# Fitting a minibinder to the helices and loops of DinB

This site on DinB, a damage-inducible protein from Bacillaceae, poses a mixed chemical problem. Greasy side chains on its helices and loops sit among charged ones, so a binder has to cover the nonpolar surface without stranding a charge or a backbone polar group away from water.

The target sequence: MNLEKTIQHLFAYHVWGTEKMLRHLEDKAEGFYNLEITSVFPSIKAVVDHVLEVDDLWFSRMIGRTAGVILTESPKEAREKFSVLHEEITAYLNSVDPLENITYKTSQGETFQNSVEELITHLVNHGTYHRGNLSAMLRQQGIPGGSTDYIYFLRENSLKSKQ

The starting design, an 89-residue minibinder: NNDDDEEIAELADLLARGELTPEEVLAILGVNDGDENVSPSQIWKDAEKEKKAVLVLRRAARRSSSPEIARRAAEVAEKYFAKAEKFML

Here is the predicted structure of the unmutated complex.
Amino acid sequence: MNLEKTIQHLFAYHVWGTEKMLRHLEDKAEGFYNLEITSVFPSIKAVVDHVLEVDDLWFSRMIGRTAGVILTESPKEAREKFSVLHEEITAYLNSVDPLENITYKTSQGETFQNSVEELITHLVNHGTYHRGNLSAMLRQQGIPGGSTDYIYFLRENSLKSKQ
Amino acid sequence: NNDDDEEIAELADLLARGELTPEEVLAILGVNDGDENVSPSQIWKDAEKEKKAVLVLRRAARRSSSPEIARRAAEVAEKYFAKAEKFML
Repeated sequence: MNLEKTIQHLFAYHVWGTEKMLRHLEDKAEGFYNLEITSVFPSIKAVVDHVLEVDDLWFSRMIGRTAGVILTESPKEAREKFSVLHEEITAYLNSVDPLENITYKTSQGETFQNSVEELITHLVNHGTYHRGNLSAMLRQQGIPGGSTDYIYFLRENSLKSKQ
Repeated sequence: NNDDDEEIAELADLLARGELTPEEVLAILGVNDGDENVSPSQIWKDAEKEKKAVLVLRRAARRSSSPEIARRAAEVAEKYFAKAEKFML
């Protein structure tokens, strides 16, 4: 299996896990998205907005555009924004060398360099980390955490491949 | 139910026309440069207000026919965007 297909597969997991979690959140009562929860993050919305902005920031750095600031009012709005952004990233990954180095500058003026592969791997890890935060916050509220473990993604893909 | 979208648009229009200053927009949105130690949760709540200000200021900078208003709005926007970027890891 080549590196291109490996990175595309890992990002597909990130897309799947994100979509599944946001659909799970859409099923919750109105106002739950903004509900204050005693946690490092003050609400489900704060975590979701953070993941969306980090995905947008890194993709913007990869393609040389100005990053935005993103605030969402509902899980449905967030899912739609993730969907558009993730389609763009998926298309980009079909056309780029995963070993291409991206040079970027932080707001503090420091310059860094990372490959596309490293940055996509960061986004997948970062999204997985914060879905763990979302699961813990949901469980604090007596709600199931969601089923976004990587093994479930693999099992769904196996069923589709055998069809 | 995008009440925040309507507020952003209204404040951006007022700023673009020179009826508000960037400082007045920050005050309306509850942004302040407090130096007190705050809880992790309050840091994220304050960041949300600052992000909303960035959205207003960037929109006003794009829409204003006054080069001075556009330049000042963009300057303040980028100050707060740089602050927000520290949390976008």

All the structures and changes in binding here came from computation, not measurement. Each variant was built on the current lead, initially the starting design, and compared with it. Edits always refer to the binder.

## 1. D5S/E48H/L89Q

The D5S/E48H/L89Q variant was predicted to engage the target about as strongly as the starting design did. On the binder's third helix, H48 still lay against target L71 but gave up the glutamate's salt bridge to target K45. At the C-terminus, Q89 added a hydrogen bond to target R61, while S5 only grazed target E73. Gains and losses may have cancelled, and none of the edits was kept.

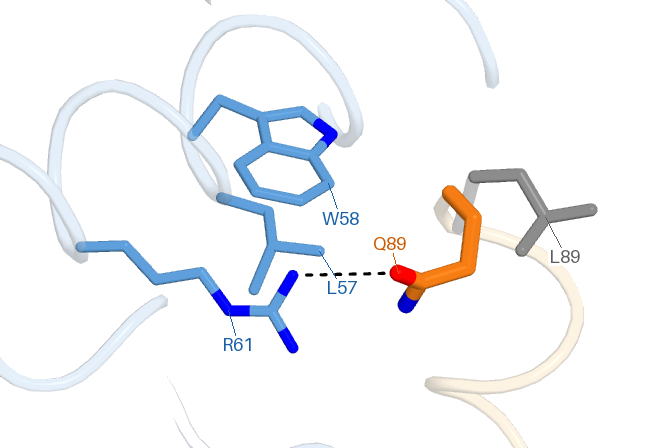
L89Q near target L57, W58 and R61, with the old side chain in gray, the new one in orange and target residues in blue. The close-ups each come from a single predicted structure, whose polar contacts are dashed; only those that persist from model to model count as bonds in the text.

## 2. D3S/D5S/A84V

The D3S/D5S/A84V variant gained predicted affinity and became the current lead. Near the binder's N-terminus, the backbones of D4 and S5 now hydrogen-bonded to target E73. S3 only brushed that residue, and position 84 still made no lasting contact. Shedding negative charge beside a glutamate may have helped, though no edit was tested alone.

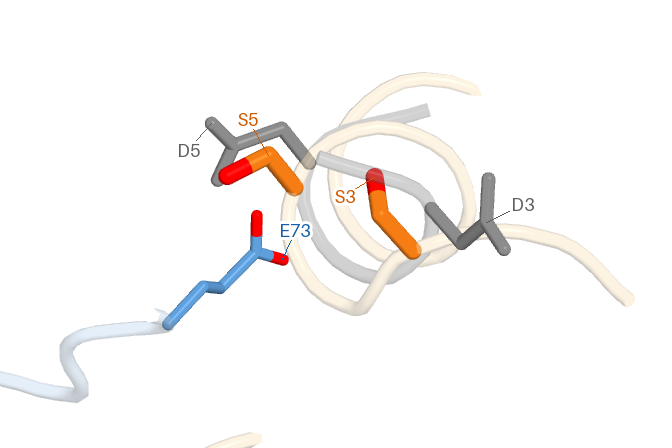
D5S and D3S beside target E73.

## 3. E48A/R58K/F81L

The computed verdict on E48A/R58K/F81L was a large loss. Alanine gave up the salt bridge to target K45 and hardly reached target L71. Lysine lost the arginine's hydrogen bond to the backbone of target A67, and leucine, on the fourth helix, barely met target V69, where phenylalanine had packed. Together, the smaller side chains probably loosened the hold on this target loop.

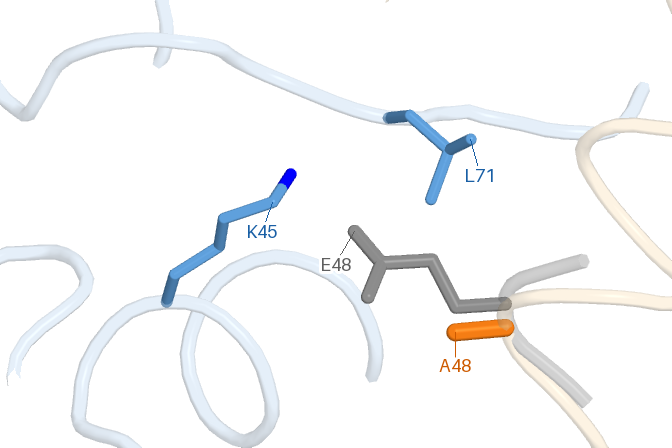
E48A with target K45 and L71.

## 4. K51A/R58H/K86E

With K51A/R58H/K86E, the modelled binder gripped the target far worse. Binder K51 had done double duty, laying its hydrocarbon stem along target V69 and L71 while its charged tip paired with target E53. Alanine kept only the L71 contact, and H58 lost the bond to target A67. A new hydrogen bond from E86 to target S107 apparently could not compensate.

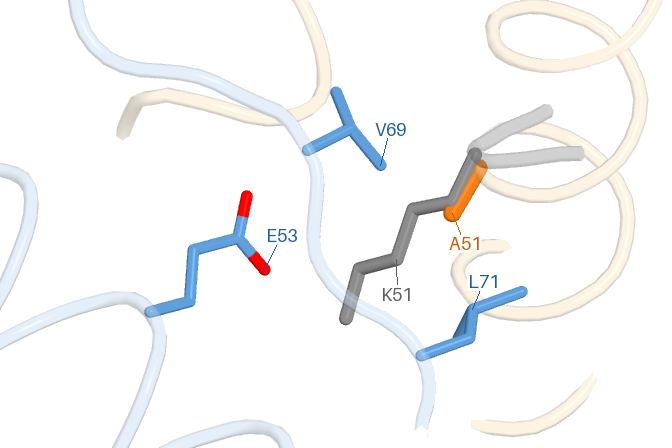
K51A with target E53, V69 and L71.

## 5. S3K/M88F

With S3K/M88F, the binder was expected to bind less tightly. K3 merely skimmed target E73, as serine had. In the binder's tail, F88 lay against target E53 and L57 just as methionine had, but binder E85 lost its bond to the backbone of target S107. A rigid ring may have fitted less comfortably than a flexible chain, though the contacts offered little explanation.

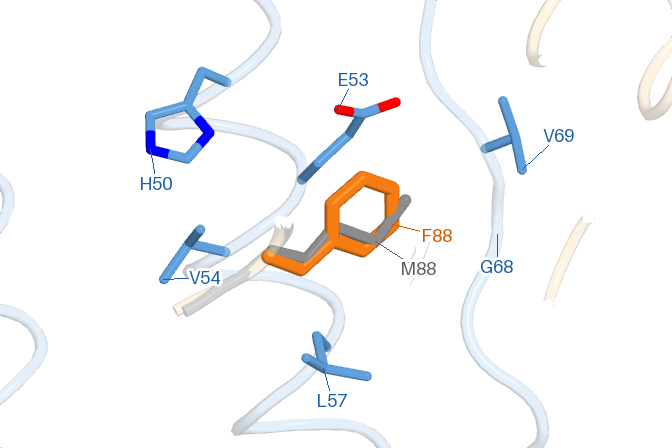
M88F among target H50, E53, V54, L57, G68 and V69.

## 6. D4A/A82V/E85D

So, D4A/A82V/E85D versus the current lead: the variant was predicted to bind more weakly. A4 kept its backbone bond to target E73 and removed a repulsion, but V82 lost its backbone bond to target S107. Binder E85 had formed a salt bridge with target R61 and hydrogen-bonded to S107. Aspartate, one carbon shorter, did neither here, which may have outweighed any relief at position 4.

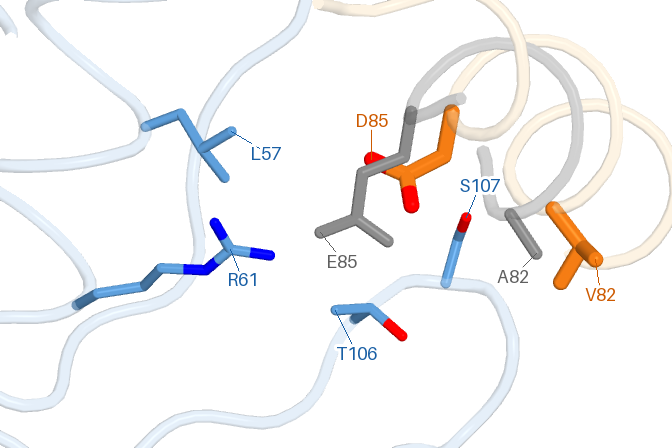
E85D and A82V near target L57, R61, T106 and S107.

## 7. S3H/W44V/M88I

The S3H/W44V/M88I variant engaged the target much less strongly in the prediction than the current lead did. On the third helix, the broad ring of binder W44 had spanned target F41, P42 and H50, whereas valine reached only P42. H3 changed little, and I88 added a contact with target V54. The lost ring was a plausible cause, although binder E48's salt bridge also disappeared.

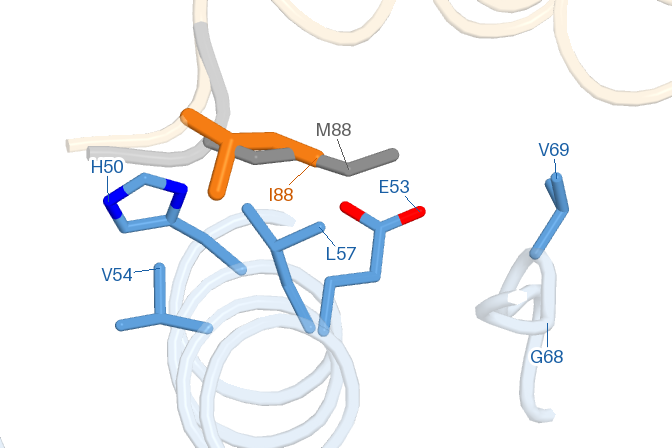
M88I surrounded by target H50, E53, V54, L57, G68 and V69.

## 8. K45R/L55Y/M88K

The K45R/L55Y/M88K variant lost a great deal of predicted affinity. Binder R45 kept its positive charge but not the lysine's salt bridge to target E36. Y55 touched target V69 alone, where leucine had also covered target L71. K88 gained a bond to the backbone of target G68, yet binder R58 let go of target A67. Bulkier side chains may have unseated the third helix.

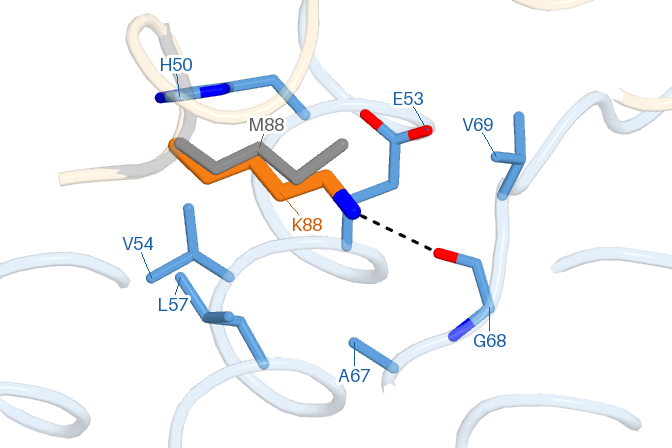
M88K with target H50, E53, V54, L57 and A67 through V69.

## 9. S5D/F81Y

The computed call for S5D/F81Y was essentially no change, so the current lead stayed. Y81 rested on target V69 as phenylalanine had, suggesting room for a hydroxyl. D5 kept the backbone bond to target E73 despite bringing negative charge near both it and target E77. That bond evidently did not require serine.

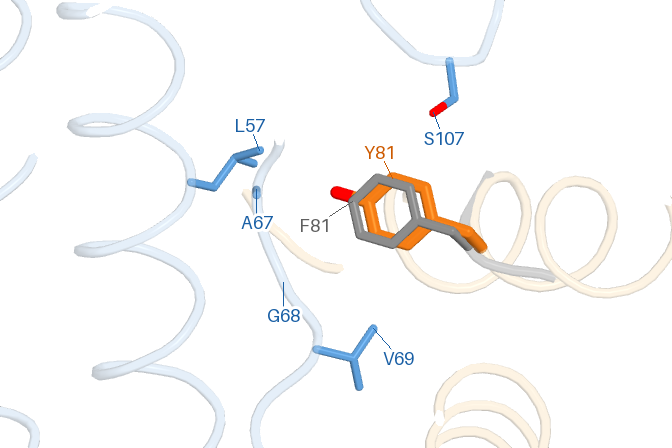
F81Y near target L57, A67, G68, V69 and S107.

## 10. D4Y/S41M/W44E

With D4Y/S41M/W44E, the binder's predicted grip worsened. Y4 spread across target K45, L71 and E73. M41 touched target T38 and P42, but the backbone-to-backbone bond with target V40 was gone. E44 still met target F41 and P42 while missing target H50. The added packing seemingly did not make up for these losses.

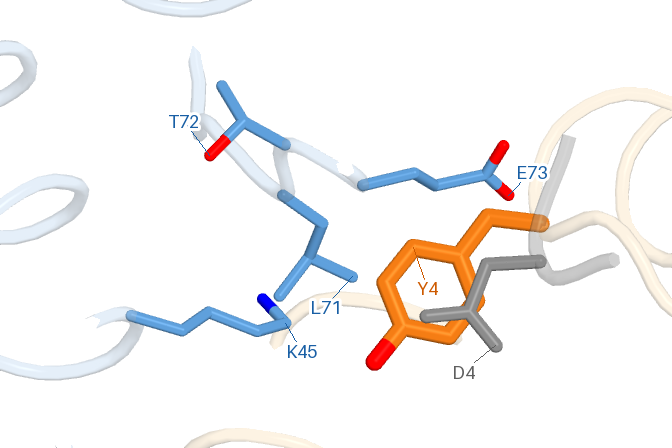
D4Y beside target K45, L71, T72 and E73.

## 11. W44F/E85D/M88I

With W44F/E85D/M88I, the binder was expected to bind far less tightly. F44 covered target F41 and P42 but, unlike the larger tryptophan, missed target H50. D85 kept the salt bridge to target R61 this time, yet lost the bond to the backbone of target S107. I88 made no lasting contact. Each edit preserved chemical class, so reach and shape probably mattered.

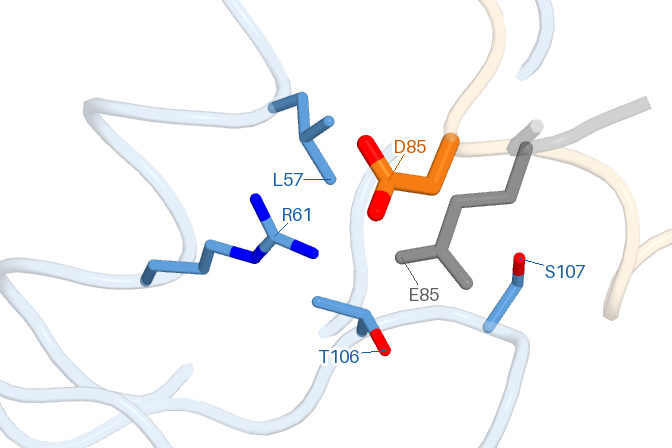
E85D with target L57, R61, T106 and S107.

## 12. K51I/F81A

So, K51I/F81A versus the current lead: predicted binding was far weaker. The variant could not be placed reliably on the target, leaving its contacts unknown. Isoleucine cannot form the lysine's salt bridge with target E53, and alanine lacks the ring that lay on target V69. Removing both may have undermined the middle of the interface.

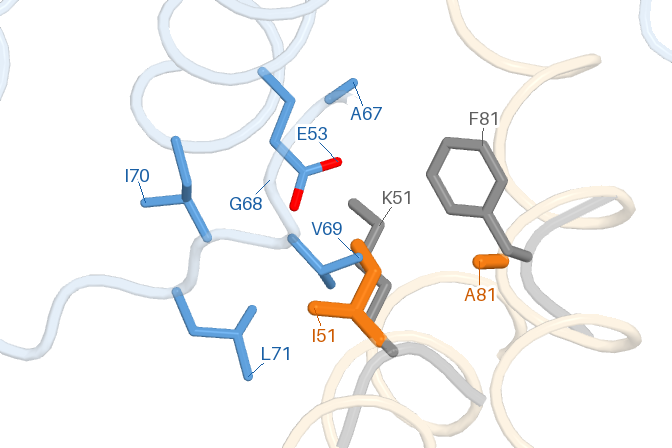
K51I and F81A with target E53 and the A67 to L71 stretch.

## 13. I43Q/R63T/L89Q

The I43Q/R63T/L89Q variant was predicted to engage the target more strongly than the current lead did, and replaced it. Q89 preserved the backbone bonds to target W58 and H122 and added a hydrogen bond to target R61, a partner better suited to an amide than to leucine. Positions 43 and 63, on the third helix, made no lasting contact before or after. L89Q had also appeared in the neutral first variant, so it could not take sole credit.

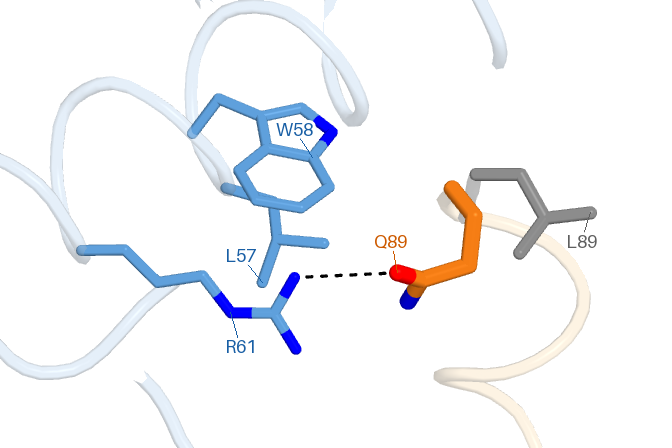
L89Q beside target L57, W58 and R61.

## 14. N1K/M88Y

The N1K/M88Y variant lost predicted affinity. K1 gave up a faint touch on target E73. Y88 hydrogen-bonded to target E53 and added packing on target L57, but neighboring binder Q89 lost its bonds to target W58 and R61, and binder E85 its bond to the target S107 backbone. The ring may have gained its contacts by displacing the tail.

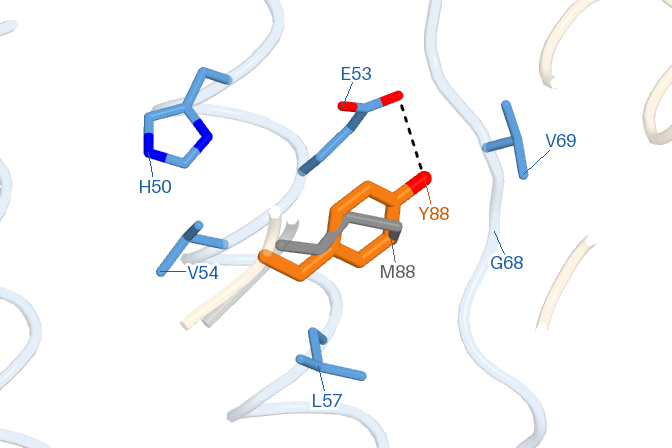
M88Y among target H50, E53, V54, L57, G68 and V69.

## 15. W44N/A82L

The computed verdict on W44N/A82L was a loss. Small, polar asparagine held only target P42, giving up target F41 and H50, and L82 lost the backbone bond to target S107. That bond had also vanished in variant 9 with no net penalty, which made the missing tryptophan the likelier cause.

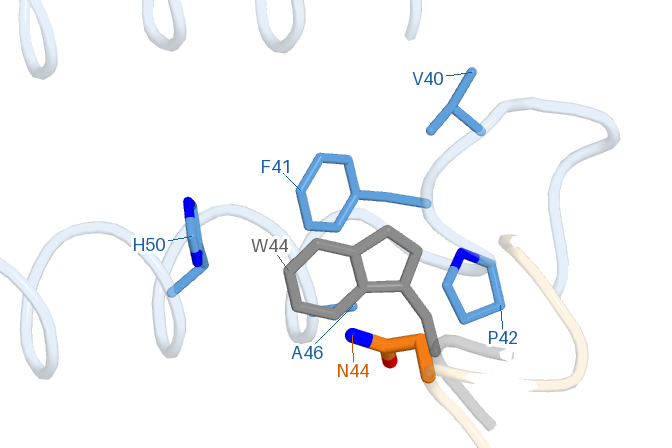
W44N with target V40, F41, P42, A46 and H50.

## 16. E48H/Y80E

With E48H/Y80E, the modelled binder gripped the target better, and both edits were kept. Binder E48 had paired with target K45 but also sat near the like charge of target D49. Histidine shed both interactions and still packed on target L71, so the salt bridge may have been worth little there. Position 80 made no lasting contact either way, and E48H had been part of the neutral first variant, leaving the source of the gain uncertain.

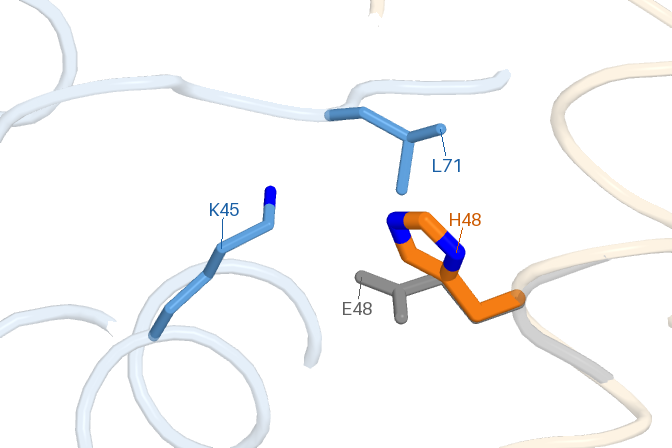
E48H beside target K45 and L71.

## What this target wants

The best design was variant 16, carrying D3S/D5S/I43Q/E48H/R63T/Y80E/A84V/L89Q. It was predicted to bind far better than the starting design, with a confidently modelled interface.

Its sequence: NNSDSEEIAELADLLARGELTPEEVLAILGVNDGDENVSPSQQWKDAHKEKKAVLVLRRAARTSSSPEIARRAAEVAEKEFAKVEKFMQ

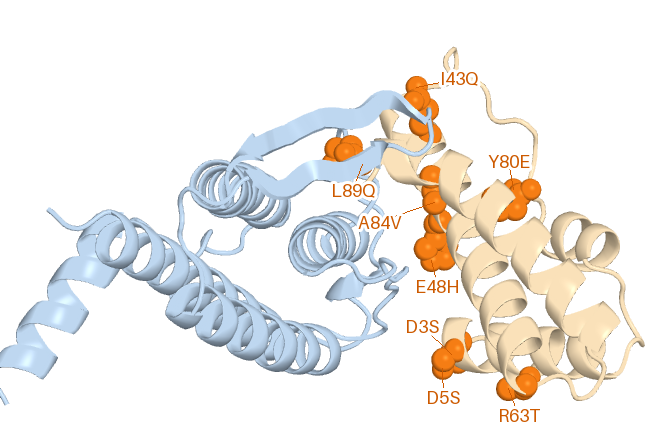
The final complex, with the target in pale blue, the binder in pale orange and side chains that differ from the start as orange spheres.

Because edits always came in groups, preferences at single positions remain inferences. On the third helix, the predictions favored tryptophan at 44 to span target F41, P42 and H50, and lysines at 45 and 51 to pair with target E36 and E53. Target V69 and L71 were covered by the stem of binder K51, helped by binder V54, L55, H48 and a phenylalanine or tyrosine at 81. Arginine at 58 reached the target A67 backbone, where lysine and histidine did not.

Toward the C-terminus, the predictions favored glutamate at 85 for target R61 and S107, flexible methionine at 88 against target E53, and glutamine at 89, with its backbone bonded to target W58 and H122. At the N-terminus, they favored backbone bonds to target E73, perhaps helped by fewer acidic side chains.

The changes to avoid, by these predictions, were shrinking W44, shortening E85, replacing K51 or R58, enlarging A82 and swapping out M88. Extra contacts were a poor guide when established ones disappeared, and every predicted gain left the main packing residues in place while adjusting their surroundings.